Engineer: The site on this DUF192 domain-containing protein from the Parcubacteria group mixes exposed strand backbone, aromatic side chains and charged loops. How can a minibinder satisfy the polar groups while covering the greasy ones?

The target is MGGEVFVYDVADTYLLREQGLSGRDQLDPGSGMIFVFPKDDQYGFWMKDMRFSIDIIWLDSRYRIVDVKKDATPASYPEIFSPSQSARYVAEVRAGFFEERHLKIGDTLEILR

The starting binder is MAIDVDVDPENKRASVTIPVDSEEDLKMYKELAMDFAKKIAKFRLGSDRFRFEYTYSNGVLTVDASAL

Co-folded model of the target and the binder:
Amino acid sequence: MGGEVFVYDVADTYLLREQGLSGRDQLDPGSGMIFVFPKDDQYGFWMKDMRFSIDIIWLDSRYRIVDVKKDATPASYPEIFSPSQSARYVAEVRAGFFEERHLKIGDTLEILR
Amino acid sequence: MAIDVDVDPENKRASVTIPVDSEEDLKMYKELAMDFAKKIAKFRLGSDRFRFEYTYSNGVLTVDASAL
Repeated sequence: MGGEVFVYDVADTYLLREQGLSGRDQLDPGSGMIFVFPKDDQYGFWMKDMRFSIDIIWLDSRYRIVDVKKDATPASYPEIFSPSQSARYVAEVRAGFFEERHLKIGDTLEILR
Repeated sequence: MAIDVDVDPENKRASVTIPVDSEEDLKMYKELAMDFAKKIAKFRLGSDRFRFEYTYSNGVLTVDASAL
């Protein structure tokens, strides 16, 4: 189902996670950002300074999808999106990724570097 | 952009950290961070009553919710 290799930028420090994809003009096809957190928690995300829409996918420590915000738009700022369960990783990917890949809650998202 | 969260159940505390570019936005961000911290604290700590503390330093707002 989702065995393809994708190149993800990694945000594994406070500063990188704070920056996220903000300020970028676009995401290349097959690109995204994986946020790595030091512990399981219900991390919030918003579209501050974003220039394009994205899907936000919250993952547990085993990369299992626990929640998703599909088509988060720049106009939604300052709304904070947060998951219904704790997450360890979050993937920010192009809008439509989740639906186009027929992903669902409980699926494991393959993250390769 | 990620909004950092730290829950410390041992000390009954939930913390939310938001970058704030301008002090003019600080009132709005305090309200957003407080609402988010309440949501997390109720969910993770199981309390309905909290004491809030706010710290703004080096462009970063931290809101701590401590369960009463």

Analyst: It lays its first strand against the target's Gly44 and Trp46, with a second strand and a helix alongside. All structures and binding effects here are a model's plausible estimates, not measurements.

Engineer: What happens with binder isoleucine 3 to serine and proline 19 to tyrosine?

Analyst: Predicted affinity falls sharply. Ile3 pairs backbones with the target's Gly44 and nestles against Trp46 and Ile80, while Pro19 touches the target's Glu18. The variant has no reliable placement, and either replacement could be responsible.

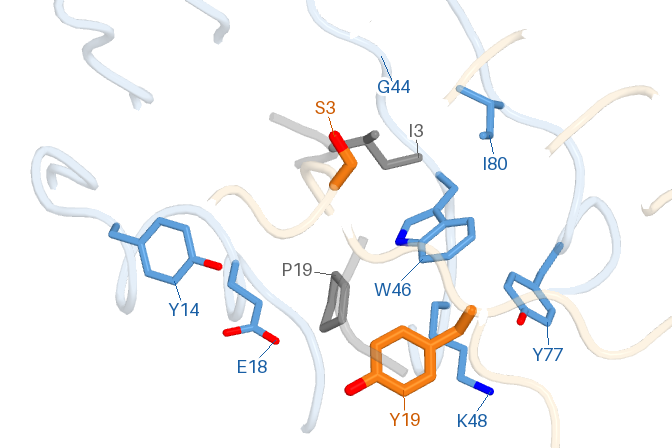
Isoleucine 3 to serine and proline 19 to tyrosine near target Glu18, Trp46 and Ile80, with old side chains gray, new ones orange and target residues blue. The close-ups each come from a single predicted structure, whose polar contacts are dashed; the text goes by what most predictions agree on, which may be fewer bonds.

Engineer: And isoleucine 3 to methionine, again with proline 19 to tyrosine?

Analyst: This also ranks far lower, with an uncertain pose. Methionine keeps position 3 hydrophobic, so either its shape is unsuitable or the shared Tyr19 is the problem.

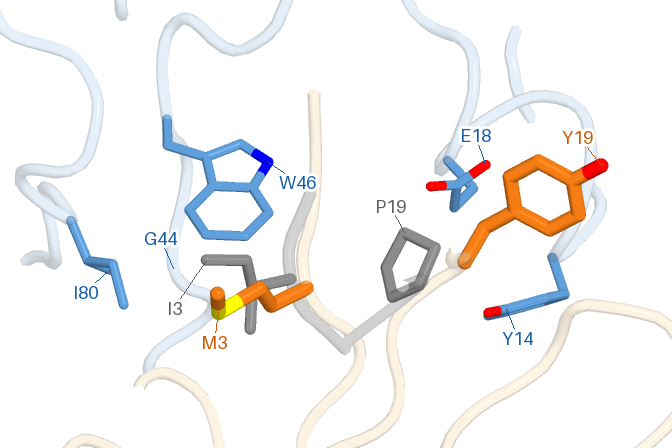
Isoleucine 3 to methionine and proline 19 to tyrosine near target Glu18, Gly44 and Trp46.

Engineer: How about aspartate 4 to alanine with lysine 39 to leucine?

Analyst: The pair is predicted to be very harmful. Asp4 rests on the target's Tyr14, and binder Lys39 hydrogen-bonds to the target's Ser82, which a leucine side chain cannot do. No dependable pose emerges to separate the effects.

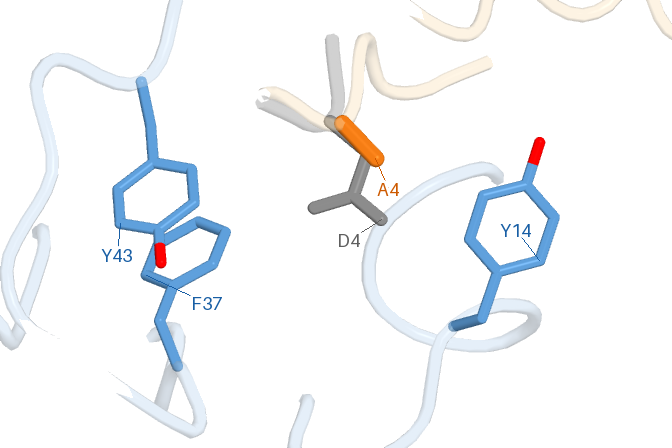
Aspartate 4 to alanine, overlaid on the earlier pose, near target Tyr14, Phe37 and Tyr43.

Engineer: Alanine 2 to leucine with lysine 39 to isoleucine?

Analyst: Predicted affinity decreases steeply, and the placement is unresolved. Ala2 tucks against the target's Arg17, Phe35, Phe37 and Phe45, where leucine may not fit, but the Lys39 side-chain bond is sacrificed too.

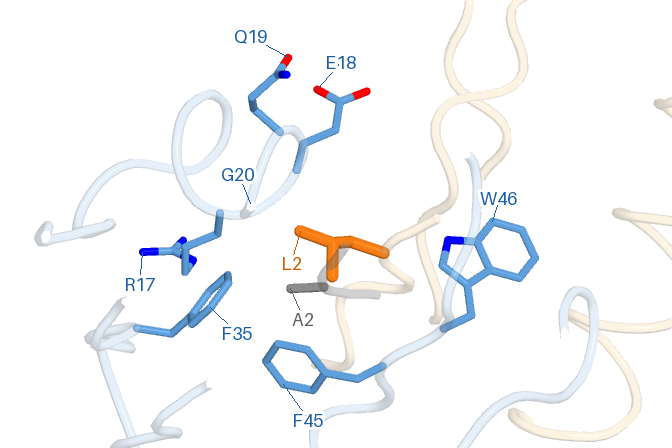
Alanine 2 to leucine, overlaid on the earlier pose, near target Arg17, Phe35 and Phe45.

Engineer: Suppose alanine 2 to leucine comes with phenylalanine 36 to histidine.

Analyst: That design is far inferior by the score and again lacks a credible pose. Crowding at position 2 would fit both results, although histidine also brings polarity where Phe36 covers the target's Gly44, Ile80 and Ser82.

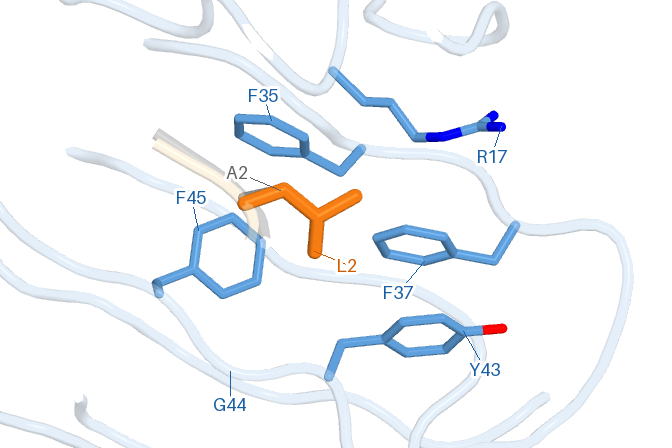
Alanine 2 to leucine near target Arg17, Phe35, Phe37 and Phe45.

Engineer: What does methionine 1 to tyrosine do alone?

Analyst: Predicted affinity falls. Met1 lies against the target's Glu18, Trp46 and Lys48 and pairs backbones with Trp46. A rigid ring may be awkward there, though the pose is too uncertain to tell. The start remains the working design.

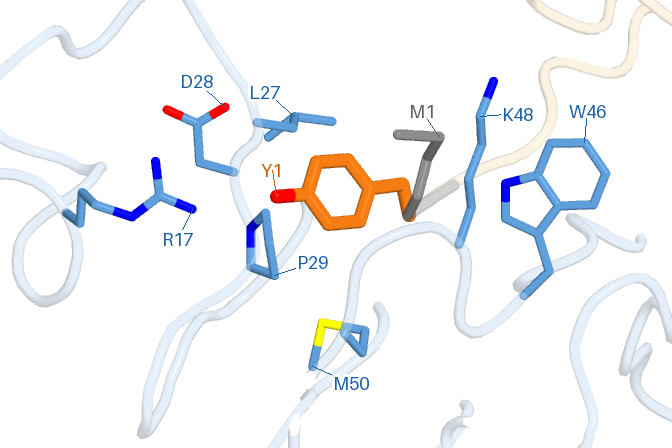
Methionine 1 to tyrosine near target Arg17, Trp46 and Lys48.

Engineer: And methionine 1 to glycine with phenylalanine 43 to asparagine?

Analyst: Predicted affinity rises, making this the working design. Gly1 gives up the side-chain packing but keeps the backbone bond to the target's Trp46. Asn43 only grazes the target's Gln42, where phenylalanine packs. Those packing contacts seem dispensable, but neither replacement can take sole credit.

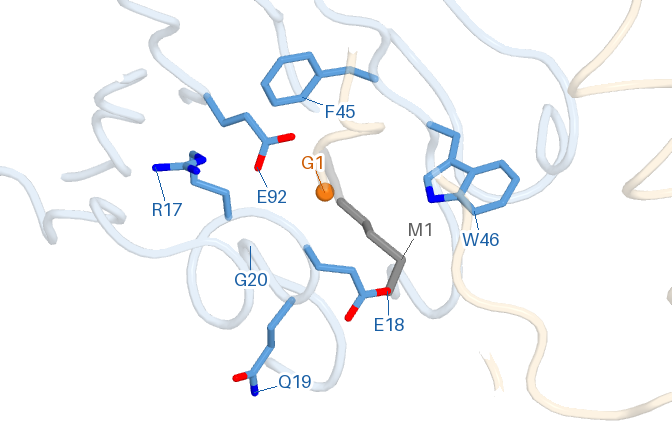
Methionine 1 to glycine near target Glu18, Phe45 and Trp46.

Engineer: From there, phenylalanine 36 to methionine?

Analyst: It ranks lower. Met36 still reaches the target's Gly44 and Ile80 but loses Ser82, and binder Lys39 loses its hydrogen bond to that serine, which may explain the cost.

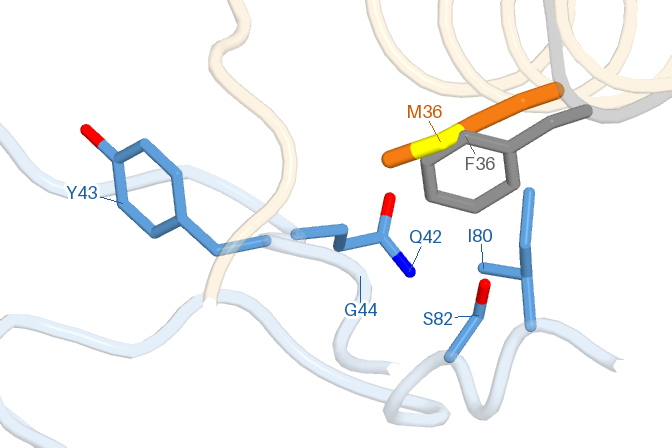
Phenylalanine 36 to methionine near target Gly44, Ile80 and Ser82.

Engineer: Phenylalanine 36 to leucine with asparagine 43 to tyrosine?

Analyst: Together they are predicted to be harmful. Leu36 keeps only the target's Ile80 from the ring's contacts, while Tyr43 settles against the target's Gln42 and Gln85. The contacts do not show which is at fault.

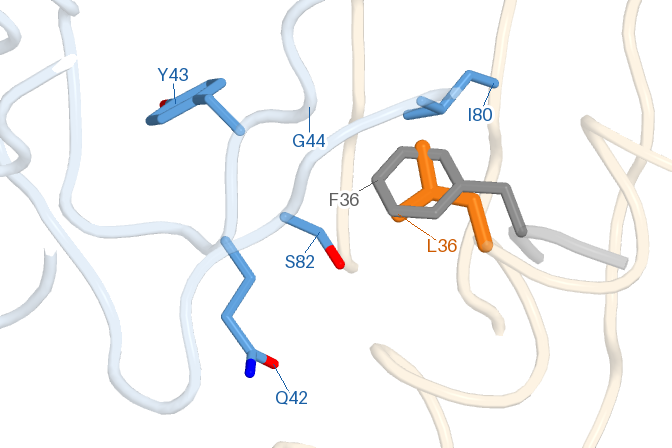
Phenylalanine 36 to leucine near target Gly44, Ile80 and Ser82.

Engineer: What about leucine 32 to phenylalanine?

Analyst: Predicted affinity decreases greatly. The ring keeps the target's Pro78 and adds Glu79, and other contacts appear. But binder Val5 leaves the target's Asp41 and Tyr43, and binder Asp6 loses its salt bridge to the target's Lys39. Extra bulk under the helix may shift the binder and loosen its first strand.

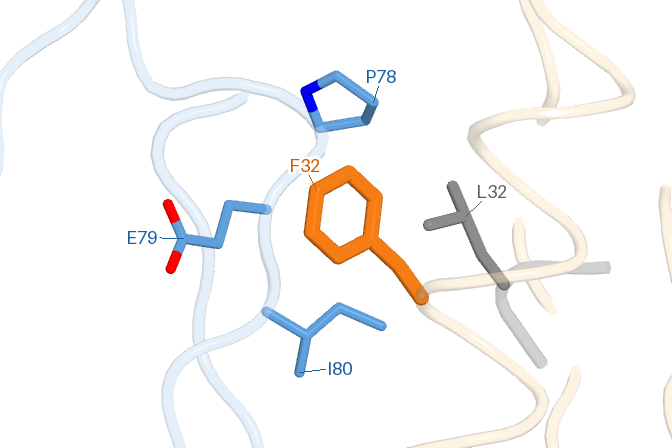
Leucine 32 to phenylalanine near target Pro78, Glu79 and Ile80.

Engineer: Aspartate 6 to asparagine?

Analyst: The ranking is about level, so Asp6 stays. A hydrogen bond to the target's Lys39 replaces the salt bridge, suggesting that a neutral polar partner suffices.

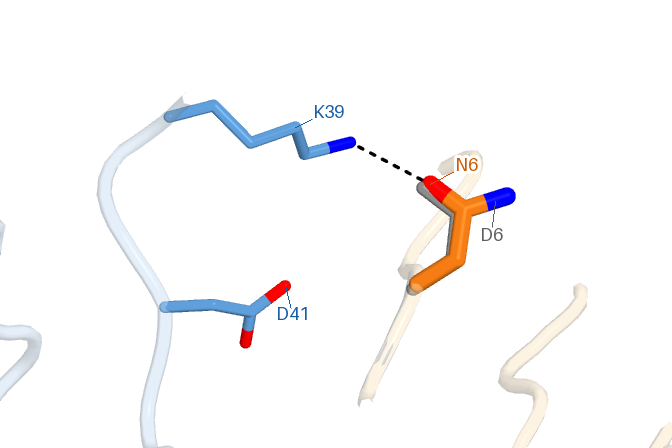
Aspartate 6 to asparagine near target Lys39 and Asp41.

Engineer: Valine 7 to threonine?

Analyst: This is superior by the score and joins the working design. Threonine has nearly valine's shape and retains the backbone bonds to the target's Lys39 and Asp41. Its hydroxyl adds a hydrogen bond to Asp41, a likely source of the gain. Binder Asn43 also now bonds to the target's Gln42.

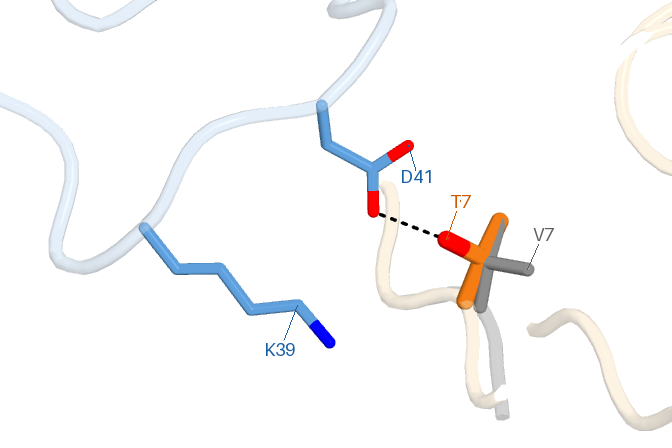
Valine 7 to threonine near target Lys39 and Asp41.

Engineer: How does phenylalanine 36 to leucine fare alone on that design?

Analyst: Predicted affinity increases, and Leu36 is carried forward. It only brushes the target's Gly44, Ile80 and Ser82, while binder Met28 gains contact with the target's Pro78 and a few other contacts lapse. The helix may settle differently, but the contacts give no clear explanation. The earlier leucine design has both Tyr43 and Val7, so its loss cannot be pinned on tyrosine alone.

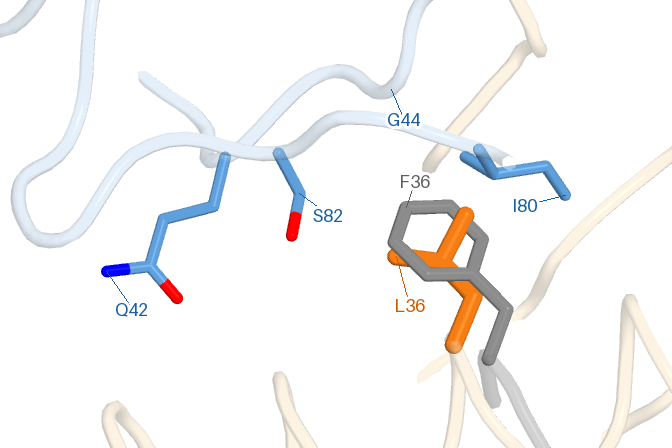
Phenylalanine 36 to leucine near target Gly44, Ile80 and Ser82.

Engineer: Aspartate 4 to glutamate?

Analyst: It is predicted to be harmless, with no real gain, so Asp4 remains. Glu4 still touches the target's Tyr14 and adds a salt bridge to Arg17, whose benefit may be offset by shedding water and restraining a longer side chain.

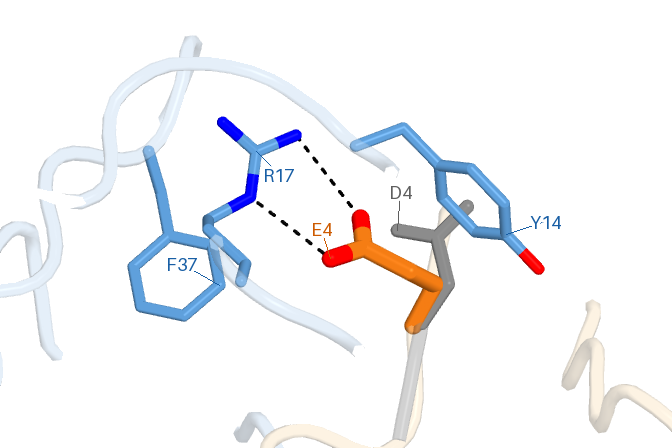
Aspartate 4 to glutamate near target Tyr14 and Arg17.

Engineer: Leucine 36 to serine?

Analyst: That ranks much lower. Ser36 skims the target's Ile80 and Ser82 but leaves Gly44. As with methionine, binder Lys39 loses its bond to Ser82. Position 36 seems to need a suitably shaped hydrophobic group to seat the helix.

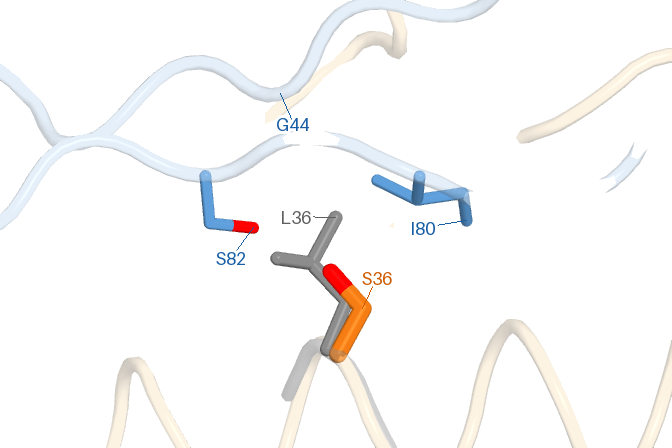
Leucine 36 to serine near target Gly44, Ile80 and Ser82.

Engineer: Proline 19 to lysine with isoleucine 40 to valine?

Analyst: The combination is predicted to be helpful and becomes the working design. Lys19 keeps proline's contact with the target's Glu18, where positive charge could help, though no salt bridge appears. Val40, like isoleucine, sits at the fringe of the target's Asp41 and Gln42, and binder Val5 gains contact with Gln42. The credit cannot be divided.

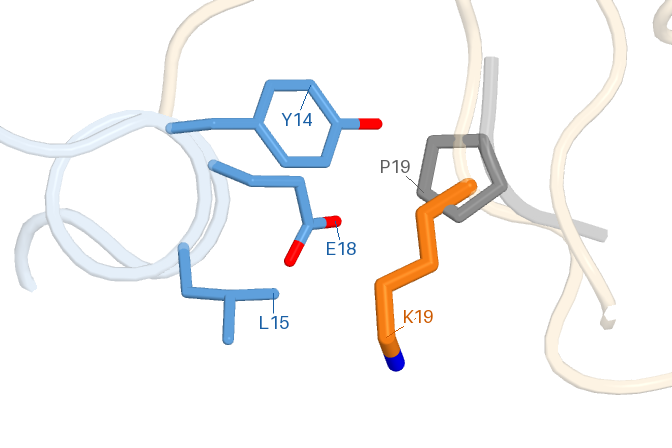
Proline 19 to lysine near target Tyr14, Leu15 and Glu18.

Engineer: Arginine 44 to glutamine with valine 60 to isoleucine?

Analyst: Predicted affinity holds about steady, and neither is kept. Gln44 trades a salt bridge with the target's Asp41 for hydrogen bonds to Asp41 and Gln42, perhaps an even exchange. Ile60 just reaches the target's Tyr14, whereas valine has no lasting contact.

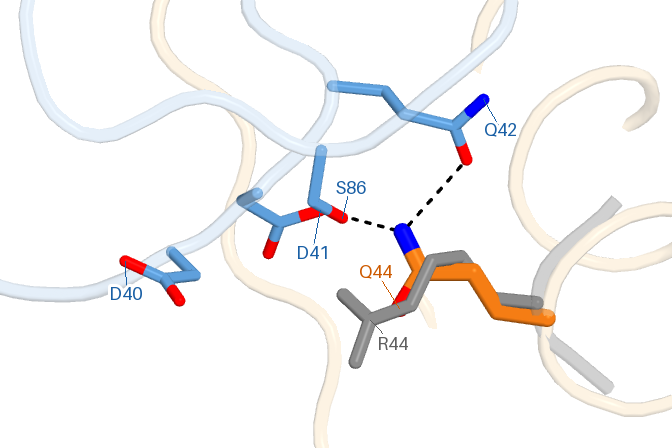
Arginine 44 to glutamine near target Asp41 and Gln42.

Engineer: And aspartate 4 to glutamate with arginine 44 to glutamine?

Analyst: Again the ranking scarcely moves, and the working design stands. Glu4 gains the salt bridge to the target's Arg17, while Gln44 makes the same hydrogen bonds but no longer packs against the target's Gln42.

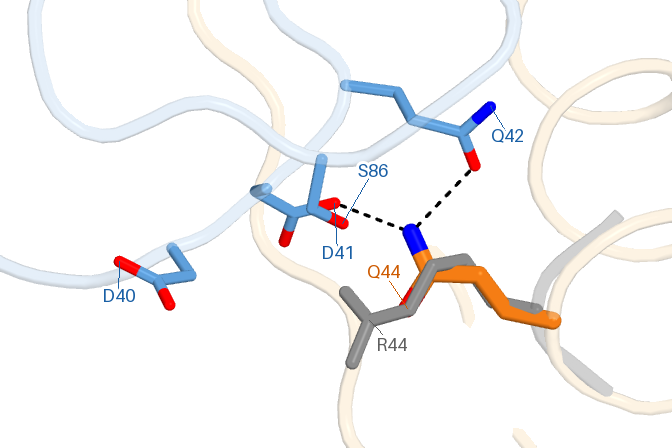
Arginine 44 to glutamine near target Asp40, Asp41 and Gln42.

Engineer: Which design is best overall?

Analyst: The one carrying Gly1, Thr7, Lys19, Leu36, Val40 and Asn43. It ranks far higher than the start, with a confidently predicted interface.

Its sequence is GAIDVDTDPENKRASVTIKVDSEEDLKMYKELAMDLAKKVAKNRLGSDRFRFEYTYSNGVLTVDASAL

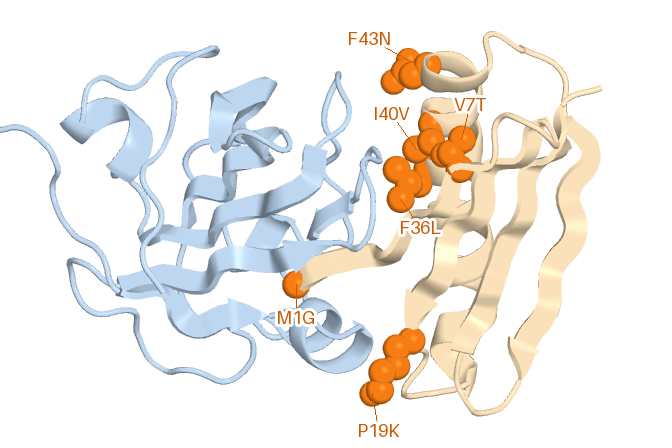
The final complex, with the target pale blue, the binder pale orange and side chains that differ from the start as orange spheres.

Engineer: So what does this target want from a binder?

Analyst: The predictions favor a first strand whose backbone bonds to the target's Trp46, Arg17, Gly44, Lys39 and Asp41. Binder position 1 needs no side chain, and position 7 benefits from a hydroxyl facing the target's Asp41. Small Ala2 and hydrophobic Ile3 look worth keeping, though neither is changed alone.

On the binder's helix, they favor leucines at 32 and 36 against the target's Pro78 and Ile80, with Tyr29 on the target's Trp46 and Lys39 bonded to its Ser82. Binder Lys19, Val40 and Asn43 are supported only in combinations. Positions 4, 6 and 44 accept similar polar residues, and an added salt bridge brings no automatic gain. The predictions argue against tyrosine at 1, phenylalanine at 32, methionine or serine at 36 and, less certainly, leucine at 2 or tyrosine at 19.